# Designing a minibinder against GrdX

The target was the GrdX protein from Bacillota.

Target sequence: MIITNNEKVYDKYKDKTNIIFVQGGFKDVLVKTRDKIHEGHELLTHPLSSSVKPNETPFKSVMISDDKRSLNLDSLYIIENSIMTYDNFSKHKFGMMTDQITEDFKLIDLTVLESALNI

Starting binder sequence: QDIYEFFLEFLKAFDRIFREYYGGGDAEEFNELKKEINEALDKINSDDYSEREARKFRKSMTKKLLKLFQ

Computed backbone of the complex, before any changes:
């Protein structure tokens, strides 16, 4: 199942896999993912691996297991560290977040997800 | 599945973000990577690439482009 705030990911995969659309920003996706890990889902992609720095993009997509099992401690450790890493980055912007730049970041997030899934 | 169209759109997205959002300065490393990708795309268009080879190429070049933001 995919947890995402990116409508490009939602639109492409809504008919292909279970998907949770998160209303909010990058951190809101991470927090939702942590909630699902506590419910017994495990990470299938790393939340921050091979991505644009978390403070530079508003979009994030994470894949987790469909099945619920006992709490996966490795997934919990990874998601908690990912949230801490996000919180420790300083935010700054050099340019304006235009509609086109927003669409560009959506495409990049989709590409990062597909690369992590080897598709 | 057209790897050519994918990379054209992906390069446009990276170019806009690099220039307009990050206030891009000298982009020599980015321009060299664009040249490498364009040369490989010319080979794909002229050669008979398998779907598996095209996916592997996409993954490799995507990783190289993403490293520019690290």
């Amino acid at each position: 199942m995919i947890i995402t705030n990116n409508e490009k990911v939602y639109d492409k995969y809504k008919d292909k896999t279970n998907i949770i659309f998160v209303q909010g920003g990058f951190k809101d996706v991470l927090v939702k993912t942590r909630d699902k890990i506590h419910e017994g889902h495990e990470l299938l992609t790393h939340p921050l691996s091979s991505s644009v720095k978390p403070n530079e993009t508003p979009f994030k997509s994470v894949m987790i297991s469909d099945d619920k099992r006992s709490l996966n401690l490795d997934s919990l450790y990874i998601i908690e560290n990912s949230i801490m890493t996000y919180d420790n980055f300083s935010k700054h912007k050099f340019g304006m977040m235009t509609d086109q730049i927003t669409e560009d970041f959506k495409l990049i997030d989709l590409t990062v997800l597909e690369s992590a899934l080897n598709i | 599945q057209d790897i050519y169209e994918f990379f054209l759109e992906f390069l446009k997205a990276f170019d806009r973000i690099f220039r307009e959002y990050y206030g891009g300065g000298d982009a020599e490393e980015f321009n060299e990577l664009k040249k490498e990708i364009n040369e490989a795309l010319d080979k794909i268009n002229s050669d008979d690439y398998s779907e598996r080879e095209a996916r592997k190429f996409r993954k490799s070049m995507t990783k190289k482009l993403l490293k520019l933001f690290q």

All structures and outcomes described here were computed, and none was measured in an experiment.

## Along the binder's first helix

When Y21N was introduced, predicted binding weakened. The tyrosine had rested against target K93, G95, M96, M97, I101 and F105, with a main-chain hydrogen bond to G95. The mutant could not be placed reliably, but a polar amide may have been a poor match for this largely greasy patch.

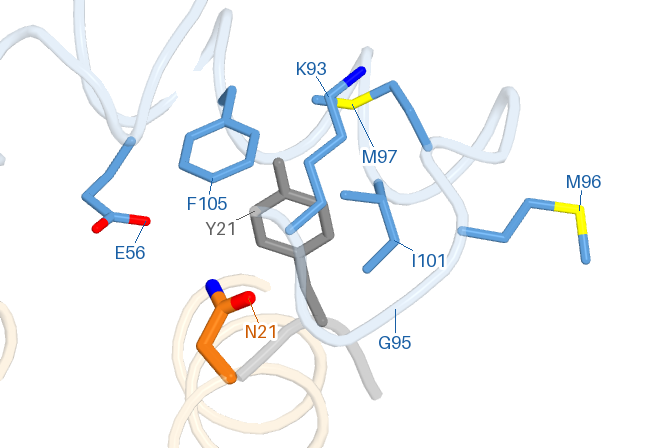
Y21N laid onto the parent's pose near target M96, M97, I101 and F105, with the old side chain gray, the new one orange and target residues blue. In every panel, a dashed line is a polar contact in that particular model; the text counts only contacts that most of the models share.

The A13E mutant was predicted to be a far weaker binder than the parent. The alanine in helix 1 had sat directly against target D104. No dependable pose emerged for the glutamate, which would presumably have crowded that spot and put one carboxylate beside another.

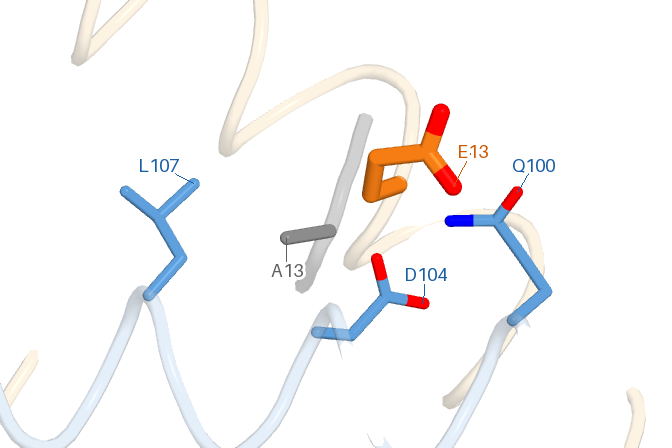
A13E laid onto the parent's pose, with target Q100, D104 and L107.

For predicted binding, F6K together with I17V was beneficial, and this mutant became the parent. Binder position 6 gave up its contact with target T111 and put a positive charge near target K12. The valine kept hold of target F105 and I108 but no longer reached D104. Binder E20 settled against target I101, while binder Y21 lost target K93 and G95. These contacts did not explain the gain, and neither substitution could be credited alone.

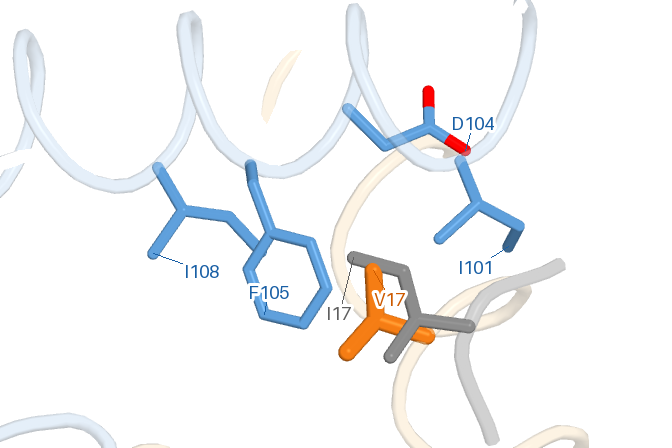
I17V beside target I101, D104, F105 and I108.

## Helix 3 and the loop contacts

Modelling Y21N with L66R suggested much poorer binding, and left the pose uncertain. In the parent, Y21 had touched target I101 and F105, and L66 in helix 3 had lain against target S51 and V112. Y21N had already been unfavorable alone, so any added cost of putting a charge beside V112 could not be separated out.

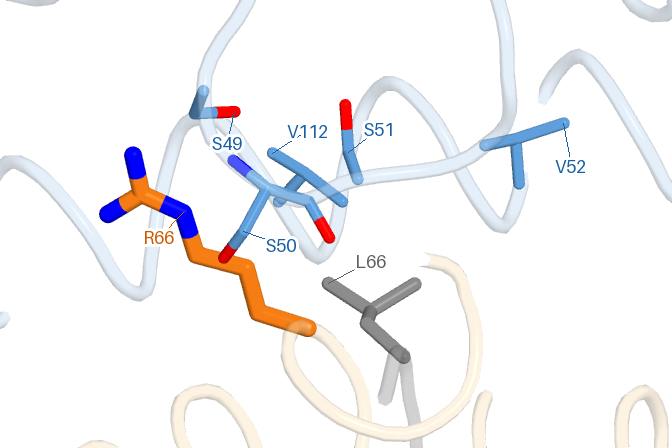
L66R laid onto the parent's pose, with target S49, S50, S51, V52 and V112.

With L65Y, computed binding weakened and the complex was poorly defined. This helix 3 leucine had made no consistent contact with the target, so the effect may have been indirect, perhaps a bulky ring disturbing the binder's own packing.

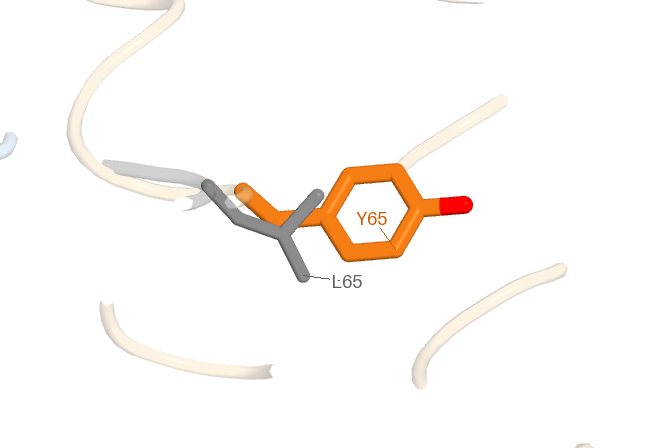
L65Y, with no target residue close enough to be drawn.

The mutant carrying Y22Q and Q70N brought neither gain nor loss in predicted binding, and was set aside. The loop tyrosine had leaned on target E56 and hydrogen-bonded to it, whereas the glutamine found no lasting partner. At the binder's C terminus, a glancing contact moved from target S50 to K53. The bond to E56 therefore looked dispensable.

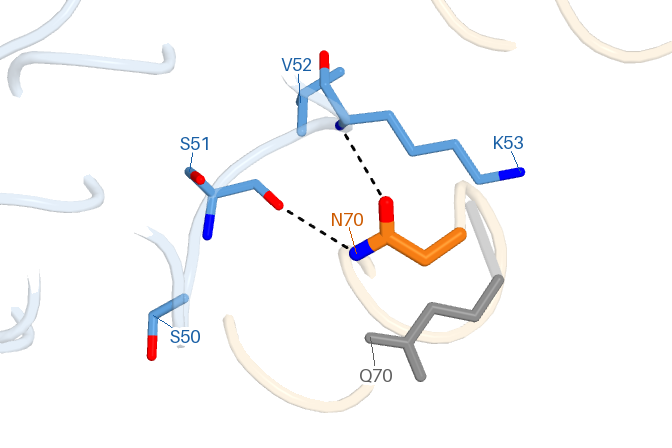
Q70N near target S50, S51, V52 and K53.

## Around target D104, F105 and I108

When Y21A was introduced, predicted binding stayed about the same, and the parent was retained. The ring's contacts with target I101 and F105 disappeared, and the alanine only grazed target E56 and F94. Binder V17 picked up I101, however, and binder R58 came against target E114, which may have compensated. The ring was thus not essential here, so the trouble with asparagine may have lain in the polar group it added.

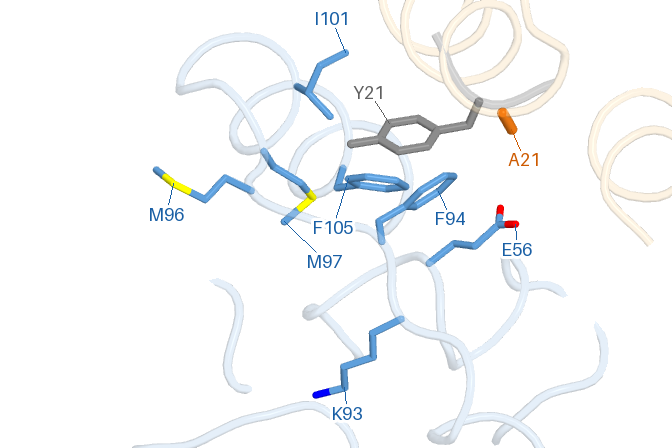
Y21A with target E56, F94, I101 and F105.

The F10W mutant was a weaker binder than the parent in the prediction. The phenylalanine in helix 1 had covered both target I108 and T111, but tryptophan kept only T111. The larger ring probably fitted this surface less well.

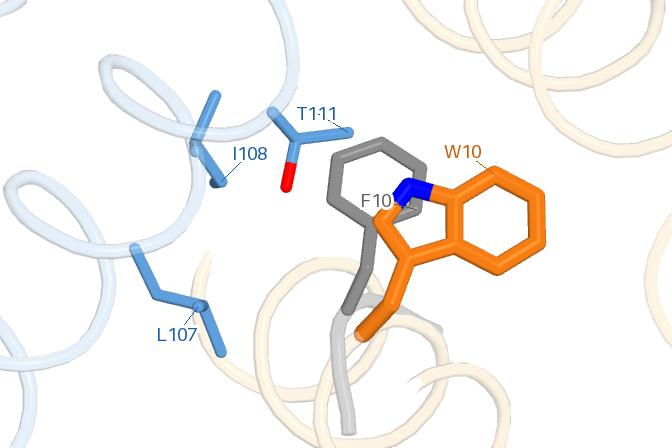
F10W beside target L107, I108 and T111.

R58N with L66T was predicted to be harmful, and gave no trustworthy pose. R58 in helix 3 had formed a salt bridge with target E114 and a hydrogen bond to the main chain of target I119, while L66 had covered target S51 and V112. Asparagine lacks arginine's charge and reach, and threonine offers less nonpolar surface than leucine, so either could have been responsible.

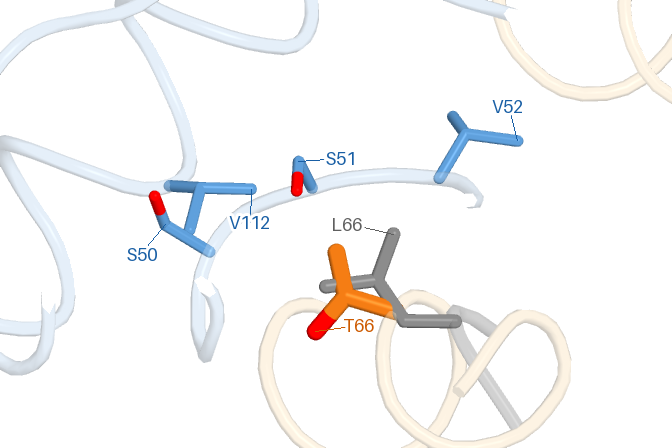
L66T near target S50, S51, V52 and V112.

Modelling K6R with F10M suggested essentially unchanged binding, and the pair was not kept. The arginine remained near target K12 but also formed a salt bridge with target E114. Methionine held target T111 and lost I108, which binder F14 took over. Gains and losses may have cancelled, or flexible methionine may simply have been easier to accommodate than tryptophan.

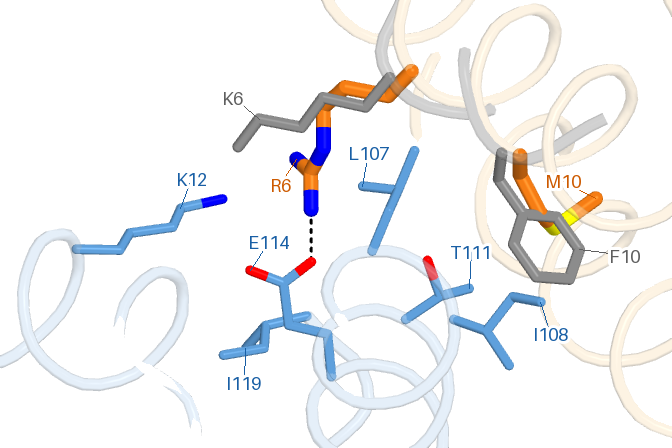
K6R and F10M with target K12, I108, T111 and E114.

With A13I and Y21Q, predicted binding fell sharply and no convincing complex formed. A branched side chain replaced the methyl against target D104, and an amide replaced the ring against target I101 and F105. Both echoed earlier unfavorable substitutions, but their effects could not be told apart.

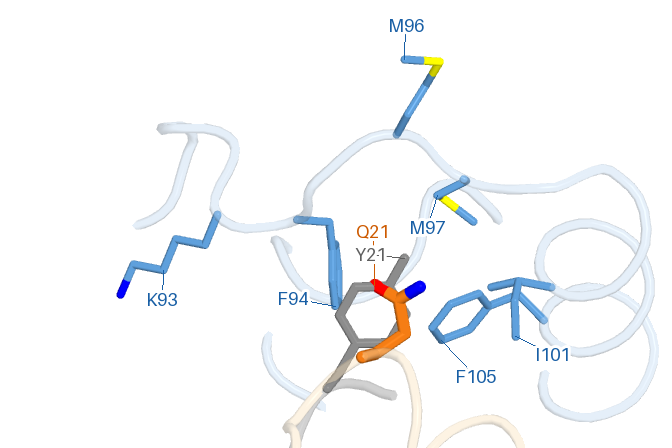
Y21Q near target M96, M97, I101 and F105.

The mutant combining A13T, Y21E and Y22M was one to drop, with far worse predicted binding and an unresolved pose. It altered the binder residues facing target D104, the I101/F105 patch and E56 all at once. Since Y22 had seemed expendable, crowding at position 13 and a charge at position 21 were the likelier causes.

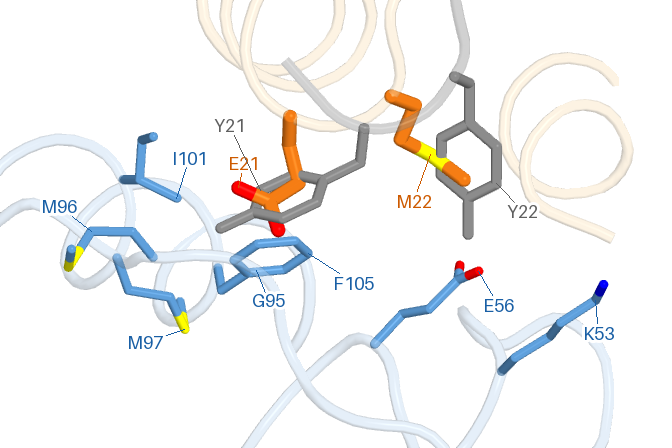
Y21E and Y22M with target K53, E56, I101 and F105.

## The target's C-terminal end and the edges of the site

When V17I and R58Q were introduced, predicted binding weakened. The restored isoleucine regained target D104 alongside F105 and I108. Glutamine lost the arginine's links to target E114 and I119, although binder K59 gained a hydrogen bond to target N118. Losing R58 was a plausible cause, but the mutant also undid part of an earlier favorable pair.

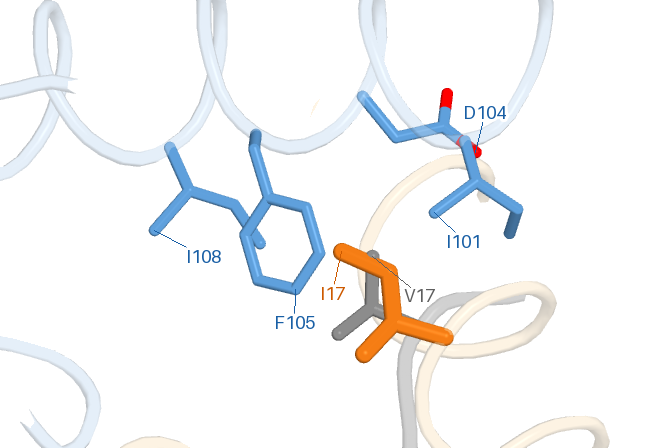
V17I beside target I101, D104, F105 and I108.

The single Q70N mutant was predicted to bind much like the parent, which stayed in place. The shorter amide lost a fleeting contact with target S50, and binder L66 slipped off target S51. Neither contact appeared to matter much.

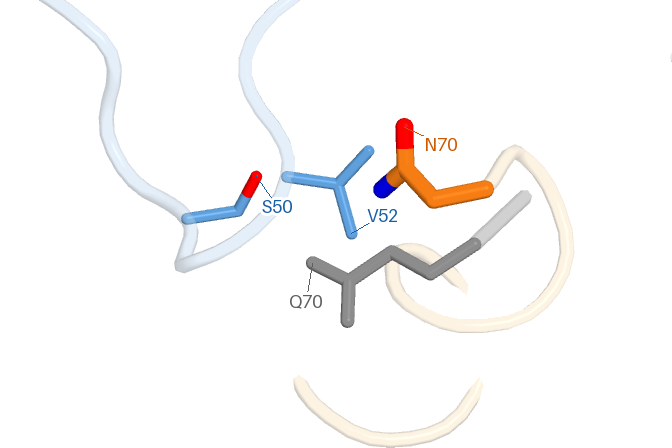
Q70N near target S50 and V52.

For predicted binding, the combination of E20R, T62V and Q70N was beneficial, and it became the parent. R20 in helix 1 kept the contact with target I101 and added a hydrogen bond to the main chain of target M96, something arginine can donate and glutamate cannot. T62 in helix 3 had only brushed target T111 and S115, whereas valine sat against S115. N70 hydrogen-bonded to target S51.

Elsewhere, binder Y21 lost target I101, and binder R58 traded its salt bridge with target E114 for packing and a main-chain hydrogen bond there. Because Q70N alone had been neutral, the gain probably needed one or both of the other substitutions.

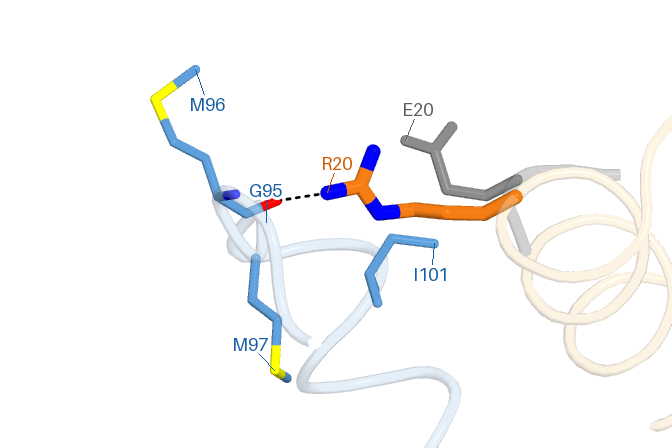
E20R with target G95, M96, M97 and I101.

Modelling R58L with L68V suggested much poorer binding. Leucine could not reproduce the arginine's hydrogen bonds to the main chain of target E114 and I119, and binder V62 also came away from target S115. New links from binder K6 to target E114 and from binder K59 to target N118 evidently did not compensate. Position 68 made no stable target contact before or after, which pointed to R58L, though an effect of L68V on the fold remained possible.

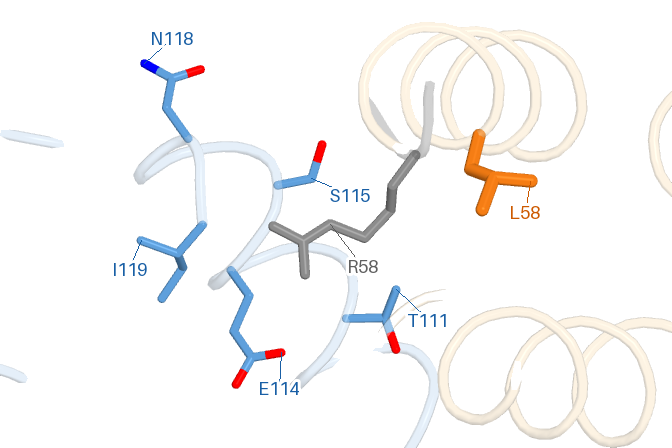
R58L near target E114, S115, N118 and I119.

With L65Y and L66Q, computed binding weakened greatly. The tyrosine now reached target I108. Glutamine kept the contacts with target S51 and added a hydrogen bond to S49, but lost V112, which binder V62 picked up. Binder R58 reverted to its salt bridge with target E114. Trading a hydrophobic contact for a polar one may have hurt, but L65Y had also been unfavorable alone.

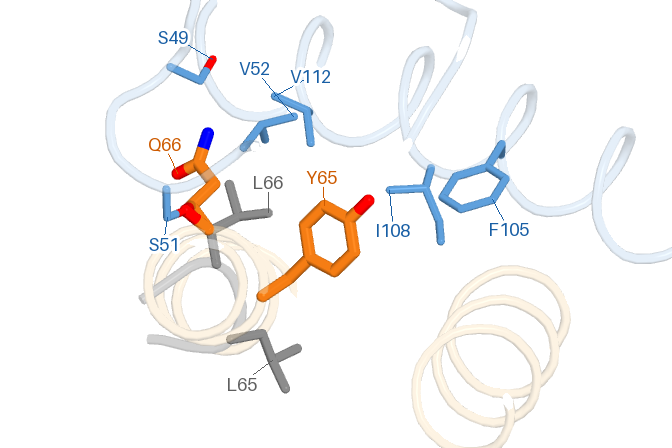
L65Y and L66Q with target S49, S51, I108 and V112.

The D2N mutant was a keeper, with better predicted binding, and became the parent. Neither residue at this N-terminal loop position engaged the target. Binder R58 gained target S115 and binder L66 lost target S51, shifts that did not clearly explain the result. Removing a negative charge may have helped against the acidic target surface.

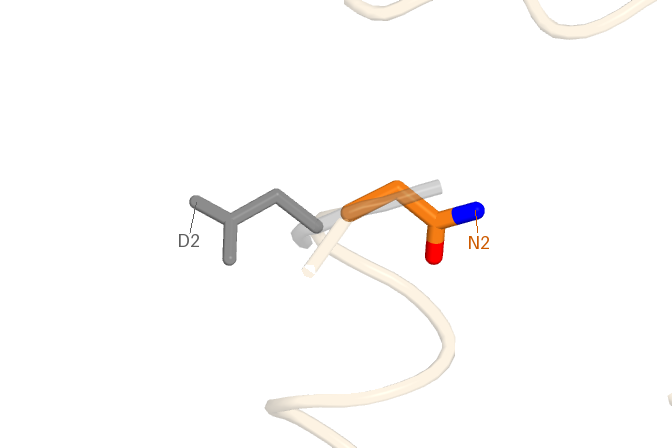
D2N, with no target residue near enough to be shown.

When V62L was introduced, predicted binding stayed about the same, and valine was retained. The longer side chain moved from target S115 to V112, while binder L66 lost V112. One residue seemed merely to have taken over the other's contact.

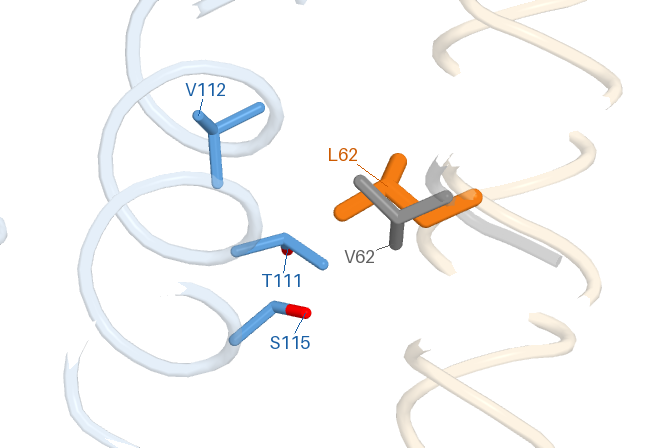
V62L beside target T111, V112 and S115.

## What the target wants from a binder

The best design was the D2N mutant, which also carried F6K, I17V, E20R, T62V and Q70N. It had a confidently modelled interface and was predicted to bind far better than the starting design.

Final binder sequence: QNIYEKFLEFLKAFDRVFRRYYGGGDAEEFNELKKEINEALDKINSDDYSEREARKFRKSMVKKLLKLFN

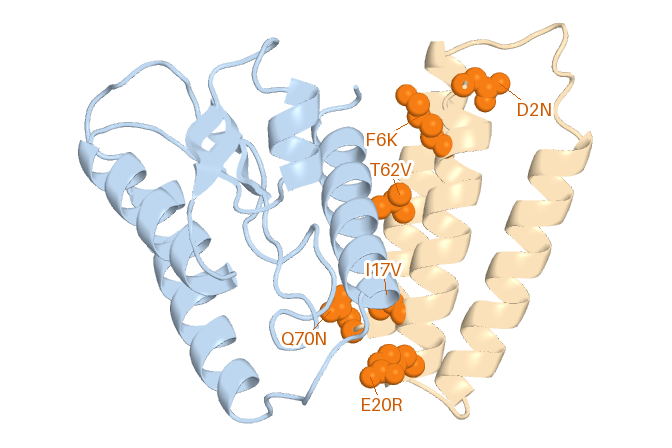
The final complex, with the target pale blue, the binder pale orange and side chains that differ from the start as orange spheres.

On helix 1, the predictions favored moderately sized nonpolar side chains against target F105, I108 and T111: valine at 17 and phenylalanine at 10, where methionine passed alongside K6R and tryptophan did not. Position 13 was best left as alanine against target D104, with which the untested binder R16 formed a salt bridge. Position 21 accepted tyrosine or alanine, whereas every mutant with an amide or acid there fared worse. The favored design also used arginine at 20 to reach the main chain of target M96.

On helix 3, the predictions favored arginine at 58 for the main chain of target E114 and I119, valine or leucine at 62, and leucine at 66 against target V52 and V112. Every mutant that replaced R58 or L66 lost ground, though each carried another substitution. Binder R55, against target N118 and I119, and binder F69, against target V52 and K53, extended the interface but were never varied.

Binder positions 22 and 70 looked tolerant, and asparagine was preferred to aspartate at 2. The predictions argued against bulk or negative charge facing target D104, polar or charged replacements for binder L66, and tyrosine at binder position 65.